Student: A tyrosine stands out as the only aromatic residue at this helical site on ESAT-6, a type VII secretion system protein from Brachybacterium. The binder is an antibody Fv, numbered sequentially along each chain.

Target sequence: MKKGMNPEAVEQMGTTAETSGEDVNTIYTTVQGRVTDFDWTGEDRDKYVSEFEGTLGGLVQDVVTQLGEFAERAKKNAQQQREASS

Starting antibody: VH: QVQLVQSGAEVKKPGASVKVSCKASGYHFILRSIHWVRQAPGQGLEWMGTIKTYNGKTNYAQKFQGRVSMTRDTSTSTVYMELSSLRYEDTAVYYCARGGKRISPSDPDRVSEYLDYWGQGTLVTVSS VL: QSVLTQPASVSGSPGQSITISCTGTSSDVVRYSYVSWYQQHPGKAPKLMIYEDNRRRSGVSSRFSGSKSGNTASLTISGLQAEDEADYYCFSSIGSGYYVFGGGTKLTVL

Modelled complex:
């Protein structure tokens, strides 16, 4: 039995990362809805929407992806520890 | 411009399975959920379930539990809906639609989700 | 039987106003959830008209408005026109990431 590993704590870190990714995603879609639904027309609107989705959307996508990958690794590590201890 | 393009019509026999695809474009695929909605001939809209494209987590209407599977492929920005053990009453048009949770400005504990873009629909006919 | 109840049909003459109701069968559904409204012409996919009870989607005519009182949401169409003849559905959460459509209302313009 390997000492020092706690599969419940590792799994909790994974759950926290997953929940954080969902929260970031929700904040993004909230702001996106307000940006795209703003009653504004013309070239300036199209520019702001394009910059928002291109720049911030890309950054948010990267953060959400990395949080998801971290969450998956943590869940795999917790499962492996349980199997090694059984 | 946001687009959801679905696979073509299918004819299946009772007991078979069908898998309908929905390819998304014009937005960051993993940042919006996809819902599946069906409509039998002459009937209303019926919500089947949703998939979070970010992590593949699903919620299915109780009526479809055990028969429906929704998956996604982030590399192709495509969502799939598979319905198994088909019956005659599964004859319907199947739609995918883009969702996404939003926080209300007037009540931050209150979540809003609505379906702002829809696919063209896929007719699935179940017949002998 | 849907959790959200709509009249099966409503009718009106050109220029009139009509209202389509959407009532939760439980007092918690419509009262504490946001409602969105969808228009569907025959053979076409549904189109979002109203979201968050009373917000009109960009590009939707100002003749369409939404409201909510207690456990009943309402879609009102003023200045009724022939192209408004369609089916209308309300949509709402029933908790924890689960959703439902109302049974739908056929609007006939006479």
């Amino acid at each position: 039995m390997k000492k020092g590993m706690n599969p419940e704590a590792v799994e909790q870190m994974g759950t926290t990362a997953e929940t954080s990714g969902e929260d970031v995603n929700t904040i993004y879609t909230t702001v996106q809805g307000r940006v795209t639904d703003f009653d504004w027309t013309g070239e300036d609107r199209d520019k702001y929407v394009s910059e928002f989705e291109g720049t911030l959307g890309g950054l948010v996508q990267d953060v959400v992806t990395q949080l998801g990958e971290f969450a998956e690794r943590a869940k795999k590590n917790a499962q492996q520890q349980r199997e090694a201890s059984s | 411009q946001v687009q959801l393009v679905q696979s073509g019509a299918e004819v299946k026999k009772p007991g078979a399975s069908v898998k309908v695809s929905c390819k998304a474009s014009g937005y960051h695929f993993i940042l919006r959920s996809i819902h599946w909605v069906r409509q039998a001939p002459g009937q209303g809209l019926e919500w089947m379930g949703t998939i979070k494209t970010y992590n593949g987590k699903t919620n299915y209407a109780q009526k479809f539990q055990g028969r429906v599977s929704m998956t996604r492929d982030t590399s192709t920005s495509t969502v799939y809906m598979e319905l198994s053990s088909l019956r005659y009453e599964d004859t319907a048009v199947y739609y995918c639609a883009r969702g996404g949770k939003r926080i209300s400005p007037s009540d931050p504990d209150r979540v809003s989700e609505y379906l702002d873009y829809w696919g063209q629909g896929t007719l699935v006919t179940v017949s002998s | 039987q849907s959790v959200l109840t709509q009249p099966a049909s409503v009718s009106g003459s050109p220029g009139q106003s009509i209202t389509i109701s959407c009532t939760g069968t439980s007092s918690d559904v419509v009262r504490y959830s946001y409602v969105s409204w969808y228009q569907q012409h025959p053979g076409k996919a549904p189109k979002l008209m109203i979201y968050e009870d009373n917000r009109r989607r960009s590009g939707v005519s100002s003749r369409f408005s939404g409201s909510k009182s207690g456990n009943t949401a309402s879609l009102t169409i003023s200045g009724l026109q022939a192209e408004d003849e369609a089916d209308y559905y309300c949509f709402s959460s029933i908790g924890s990431g689960y959703y439902v459509f109302g049974g739908g209302t056929k609007l006939t313009v006479l």

How do they meet?

Tutor: Every structure and binding outcome here comes from computation rather than experiment. That tyrosine, target Y28, lies against heavy-chain L31, as do target N25, V60, Q61 and V64. Heavy-chain K52 pairs with target E22, and CDR-H3 runs along target T26, T29, T30 and R34. Each round is compared with the parent sequence, the best design so far.

Student: Suppose heavy-chain L31->S and light-chain Y51->N are introduced. What happens to binding?

Tutor: It is predicted to weaken sharply, with no reliable pose. Serine is probably too small and polar to cover the patch around target Y28, but light-chain Y51, which hydrogen-bonds to target D37, is replaced too, so either mutation may be responsible.

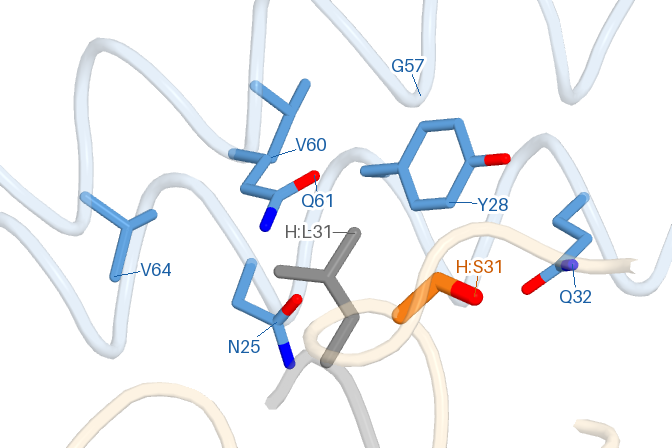
Heavy-chain L31->S near target Y28, V60 and Q61, with the old side chain gray, the new one orange and target residues blue. In every panel, a dashed line is a polar contact in that particular model; a bond that most other predictions lack is treated as absent in the text.

Student: After heavy-chain I30->T, Y54->H and K57->Y, does the binder attach better?

Tutor: No, it is predicted to attach less well, and its placement is uncertain. In the parent, heavy-chain I30 rests on target Q61, and heavy-chain Y54 on target E22 and V64. Smaller, more polar replacements may cover these less effectively.

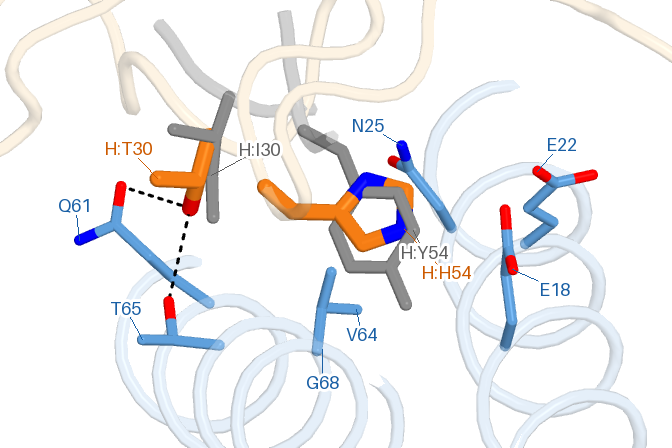
Heavy-chain Y54->H and I30->T near target E22, Q61 and V64.

Student: True or false: heavy-chain H28->R, I30->L and Y54->I together outperform the parent.

Tutor: True, in the predictions, and this becomes the parent sequence. Histidine hydrogen-bonds to the backbone of target E53; the longer arginine reaches that of G54 as well, where the lack of a side chain leaves the helix accessible. Leucine keeps the contact with target Q61, and isoleucine keeps target V64 while leaving E22. The extra backbone bond may help, though no mutation is tested alone.

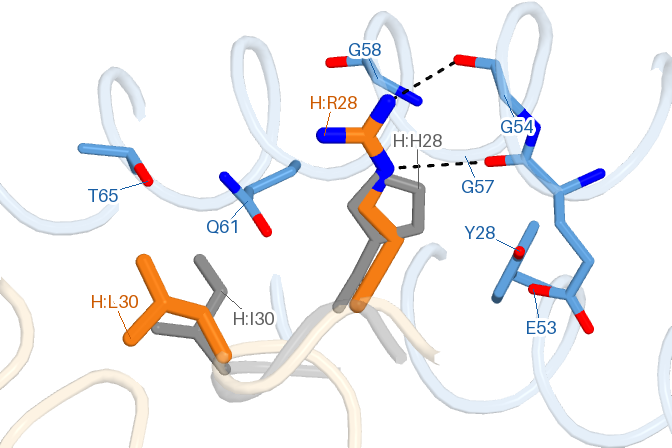
Heavy-chain H28->R and I30->L near target E53, G54 and Q61.

Student: What do heavy-chain L31->R, R32->Q and I103->Y do to binding?

Tutor: They greatly weaken predicted binding, leaving no trustworthy pose. The leucine covers target Y28 and V60, the arginine hydrogen-bonds to target Q32, and the isoleucine lies on target T26. Putting a charge into the leucine's largely nonpolar niche is one plausible cost.

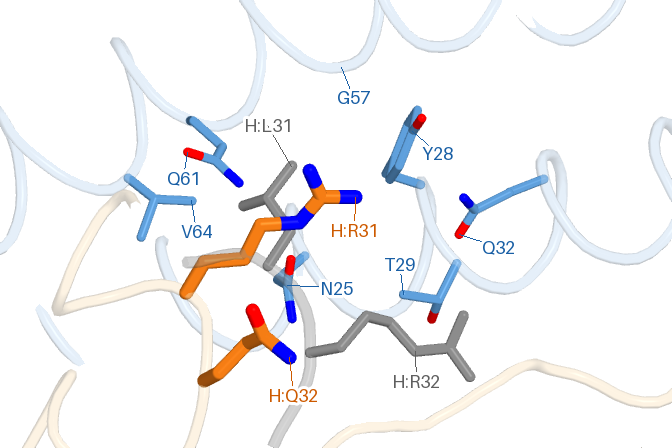
Heavy-chain L31->R and R32->Q near target Y28, T29 and Q32.

Student: With heavy-chain R28->Y and light-chain R55->N, does the binder lose grip?

Tutor: Yes, its modelled grip loosens. The tyrosine bonds to the backbone of target G54 and G58 instead of E53 and G54, and the salt bridge from heavy-chain K52 to target E22 disappears. That loss may outweigh the ring's added packing. Light-chain position 55 has no stable contact either way.

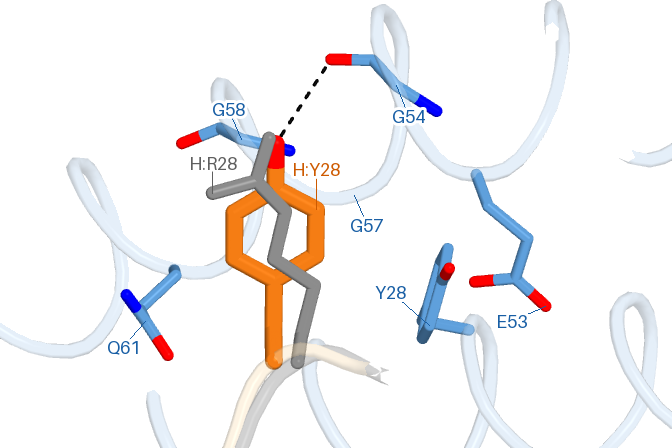
Heavy-chain R28->Y near target E53, G54 and G58.

Student: Do heavy-chain R28->Q, R32->T and R102->F disrupt association?

Tutor: Yes, predicted association suffers badly. Glutamine trades the bond to target G54 for one to Q61. Threonine, apparently too short, loses target T29 and Q32 altogether, and phenylalanine keeps target T30 but gives up T29 and G33. A new salt bridge from light-chain E52 to target R34 does not make up for it.

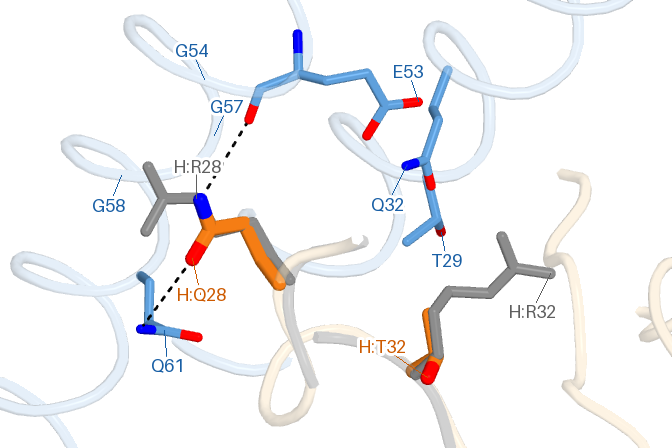
Heavy-chain R28->Q and R32->T near target T29, Q32 and E53.

Student: Suppose we introduce heavy-chain L31->M, I54->N and N55->V. What then?

Tutor: Binding would probably weaken. Methionine keeps most of leucine's contacts, exchanging target V60 for V64, and valine finds target G68. Asparagine, however, only grazes target V64, where isoleucine sits firmly. Poorer cover of the target's valines could explain the decline.

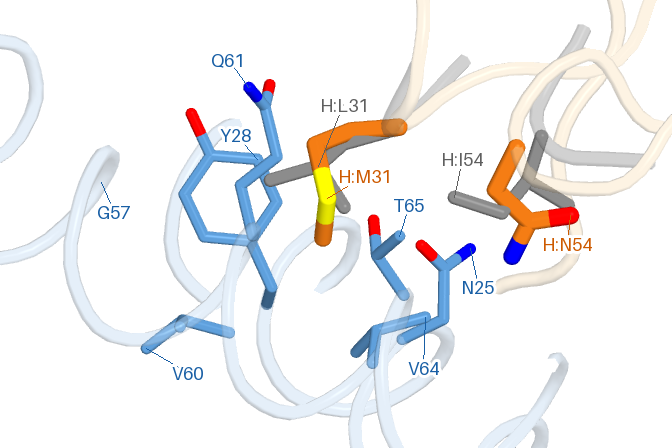
Heavy-chain L31->M and I54->N near target Y28, V60 and V64.

Student: Does the binder attach better after heavy-chain L31->E, N55->H and R102->Y?

Tutor: No, it is expected to attach far less well, and no dependable pose emerges. Glutamate would be costly to bury against target Y28 and V60. That is a reasonable suspect, although the arginine lying along target T29, T30 and G33 changes too.

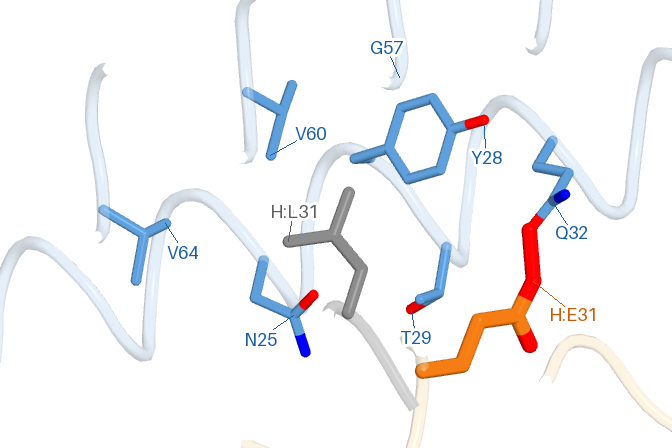
Heavy-chain L31->E near target N25, Y28 and V60.

Student: True or false: heavy-chain R28->D and R32->Y with light-chain S58->L beat the parent.

Tutor: False, they are predicted to fall far short, with the binding position unresolved. Aspartate cannot donate arginine's hydrogen bonds and would bring negative charge near target E53. The arginine bonding to target Q32 also goes, as does the small serine against target D37.

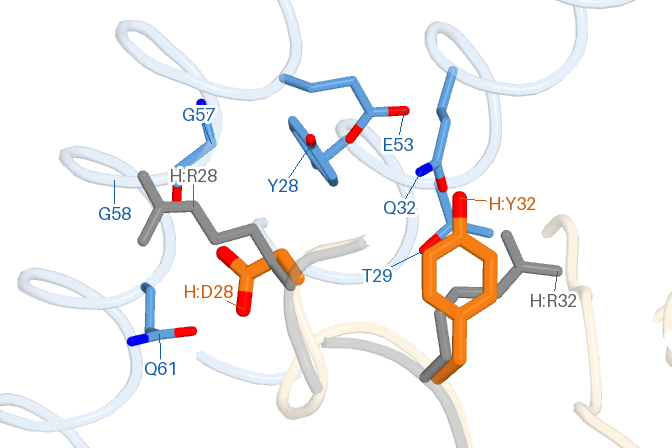
Heavy-chain R28->D and R32->Y, laid onto the parent's pose, near target Q32 and E53.

Student: What is the effect of heavy-chain L30->S, K57->R and R98->Y?

Tutor: Predicted binding weakens. Serine replaces leucine's packing on target Q61 with a hydrogen bond, perhaps a poor exchange where water competes. The new arginine preserves lysine's salt bridge to target E18, while tyrosine loses a marginal contact with target Q32.

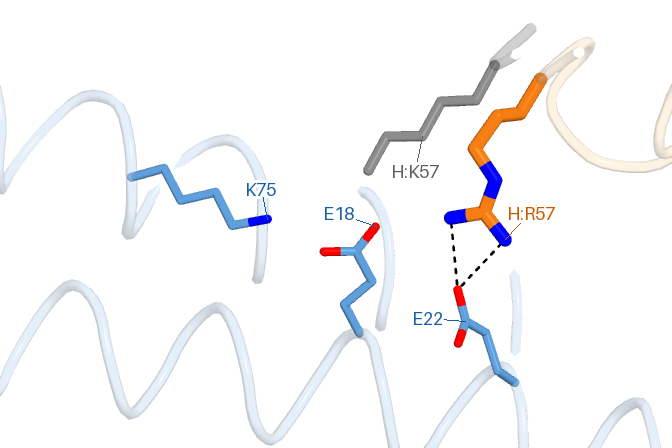
Heavy-chain K57->R near target E18, E22 and K75.

Student: Would heavy-chain G100->A and R102->Y cost the binder its grip?

Tutor: No, the modelled grip tightens, and this becomes the parent sequence. Alanine makes no lasting contact, and tyrosine keeps only target T30. The gains lie elsewhere: heavy-chain K101 settles on target T26 and regains a backbone hydrogen bond to T29, and light-chain E52 pairs with target R34. The loop may sit better, with less positive charge near that target arginine. Since the same tyrosine appears in an earlier losing variant, its companions evidently matter.

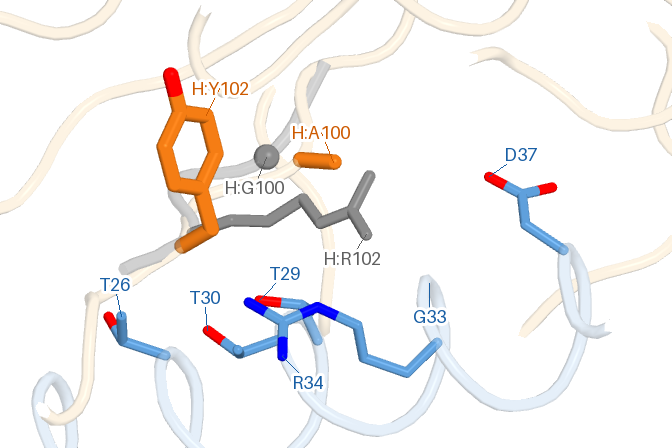
Heavy-chain R102->Y and G100->A near target T29, T30 and R34.

Student: Is association disrupted by heavy-chain L30->I, K101->P and Y102->P?

Tutor: Yes, severely in the predictions, which offer no convincing pose. Consecutive prolines restrict the backbone and remove its amide hydrogens, probably distorting the stretch that meets target T26, T29 and T30. Isoleucine at heavy-chain 30 merely restores the starting residue.

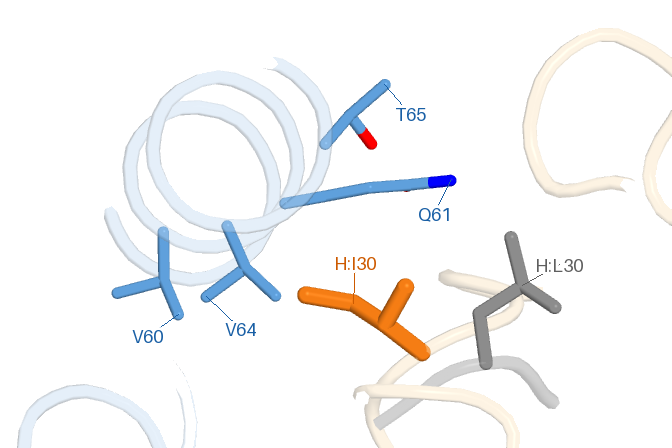
Heavy-chain L30->I near target V60, Q61 and V64.

Student: Suppose heavy-chain R32->H and Y102->R go in. How does binding respond?

Tutor: It would likely weaken. Histidine keeps the hydrogen bond to target Q32 but loses the packing on T29. The restored arginine touches target T30, as tyrosine does, yet brings its charge close to target R34. Repulsion and lost packing may both contribute.

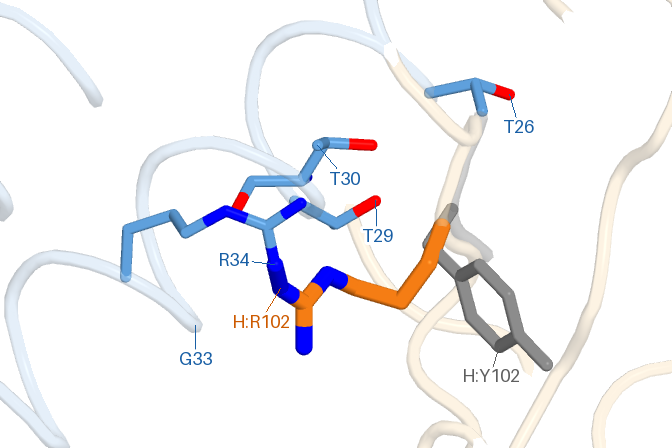
Heavy-chain Y102->R near target T30 and R34.

Student: With heavy-chain L31->R, R32->L and V111->I, does it attach better?

Tutor: No, predicted attachment is much poorer, without a credible pose. Swapping the neighbors offers a charge to target Y28 and V60, and a side chain that cannot hydrogen-bond to target Q32, so both seem mismatched. The valine against target T26 grows only a little.

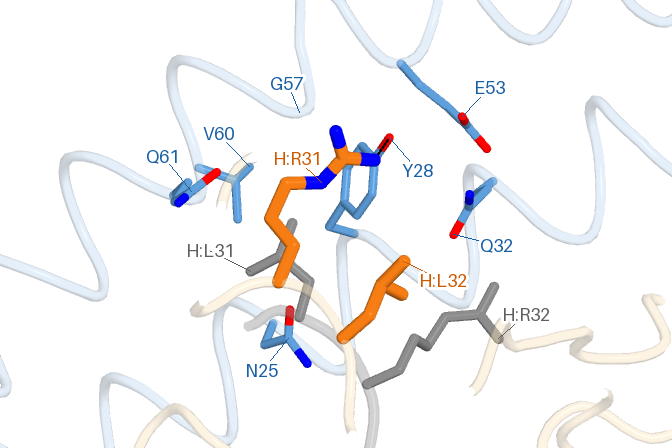
Heavy-chain L31->R and R32->L near target Y28, Q32 and V60.

Student: True or false: heavy-chain I54->Q with light-chain R56->Q and R57->K outperforms the parent.

Tutor: False, the two roughly tie in the predictions, and the parent stays. The heavy-chain glutamine retains target V64, adds E22 and hydrogen-bonds to N25. The lysine forms a salt bridge with target D37, which the light-chain glutamine only brushes. These added polar contacts may just repay the cost of shedding water.

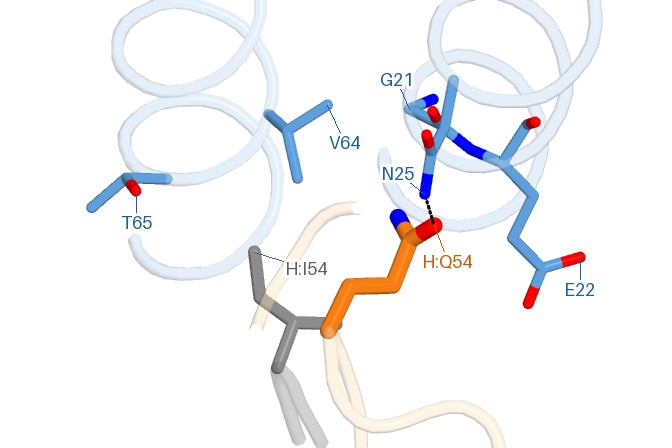
Heavy-chain I54->Q near target E22, N25 and V64.

Student: What do heavy-chain K57->F, Y102->D and Y114->S do?

Tutor: They weaken computed binding greatly, and the pose becomes unreliable. Phenylalanine cannot maintain the salt bridge to target E18, and aspartate offers little surface to target T30. Heavy-chain Y114 only skims target G33, though it might support the loop.

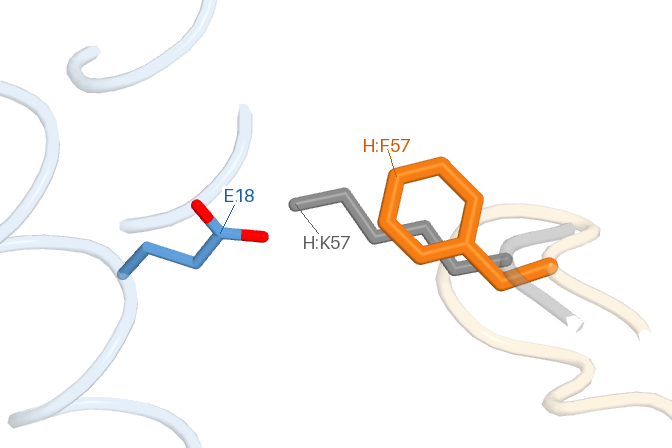
Heavy-chain K57->F near target E18.

Student: Does the grip loosen with heavy-chain L31->P, I103->T and Y114->G?

Tutor: Yes, it is predicted to loosen drastically, with no clear placement. Proline lacks leucine's reach toward target Y28 and may disturb the backbone bond to target N25. Threonine offers target T26 less nonpolar surface, and glycine could make CDR-H3 floppier.

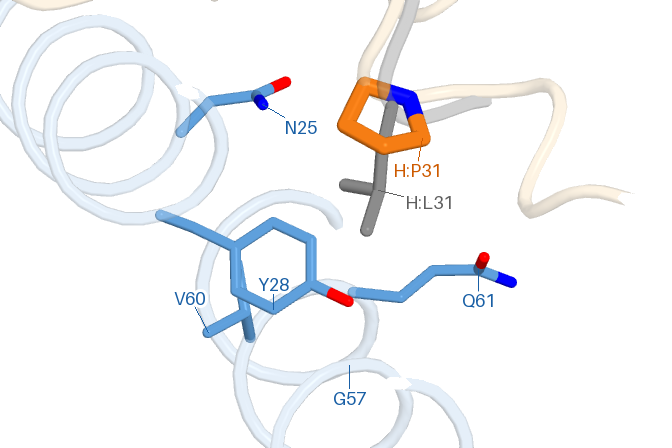
Heavy-chain L31->P, laid onto the parent's pose, near target N25, Y28 and V60.

Student: Do heavy-chain A100->L and P105->H with light-chain S93->D disrupt association?

Tutor: No, predicted association improves, and all three are kept. None of the old residues holds a steady contact. Now leucine lies on target T29 and G33, plausibly filling space the glycine leaves, and histidine rests against target R34. Heavy-chain I103 adds packing on target I27 and T30 and a backbone bond to R34, while the light chain loses its contacts with that arginine. The aspartate has no stable target contact, so its role is unexplained.

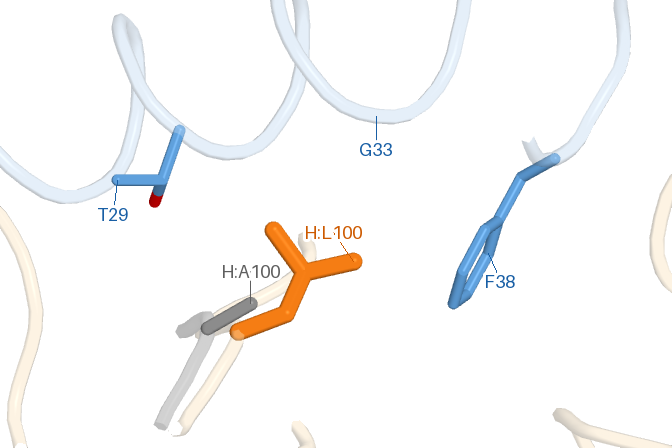
Heavy-chain A100->L near target T29, G33 and F38.

Student: Which design comes out best overall?

Tutor: That one. Relative to the start, it carries heavy-chain H28->R, I30->L, Y54->I, G100->L, R102->Y and P105->H, plus light-chain S93->D. Its predicted binding is far better, although the modelled interface is only moderately certain.

Final antibody: VH: QVQLVQSGAEVKKPGASVKVSCKASGYRFLLRSIHWVRQAPGQGLEWMGTIKTINGKTNYAQKFQGRVSMTRDTSTSTVYMELSSLRYEDTAVYYCARGLKYISHSDPDRVSEYLDYWGQGTLVTVSS VL: QSVLTQPASVSGSPGQSITISCTGTSSDVVRYSYVSWYQQHPGKAPKLMIYEDNRRRSGVSSRFSGSKSGNTASLTISGLQAEDEADYYCFSDIGSGYYVFGGGTKLTVL

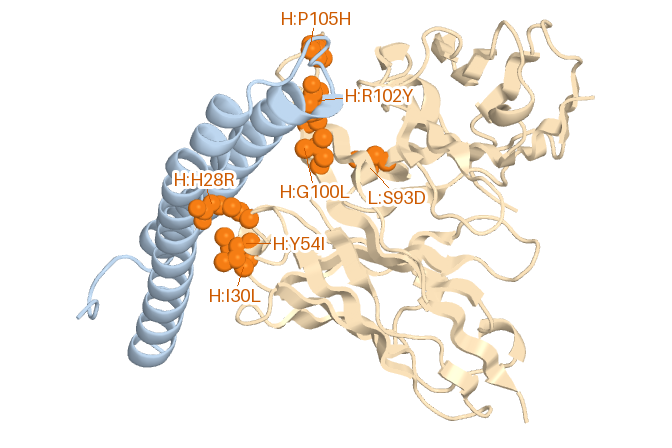
The final complex, with the target pale blue, the binder pale orange and side chains that differ from the start as orange spheres.

Student: So what does this target want from a binder?

Tutor: The predictions favor nonpolar cover on its helices, edged by polar contacts, though grouped mutations make each preference an inference. Heavy-chain L31 suits target Y28 and V60, and heavy-chain R32 spans to target Q32; every variant replacing either fares worse. Heavy-chain R28 supplies hydrogen bonds to the backbone of target E53 and G54, heavy-chain L30 covers target Q61, and heavy-chain 54 seems to need enough reach for target V64, from isoleucine or glutamine. Heavy-chain K52 and K57 complement target E22 and E18.

In CDR-H3, the predictions favor heavy-chain L100, Y102, I103 and H105 spread over the target from T26 to R34, with the loop's backbone hydrogen bonds intact. They disfavor charged or small residues at heavy-chain 31, acid at heavy-chain 28, prolines at heavy-chain 101 and 102, and arginine at heavy-chain 102, beside target R34.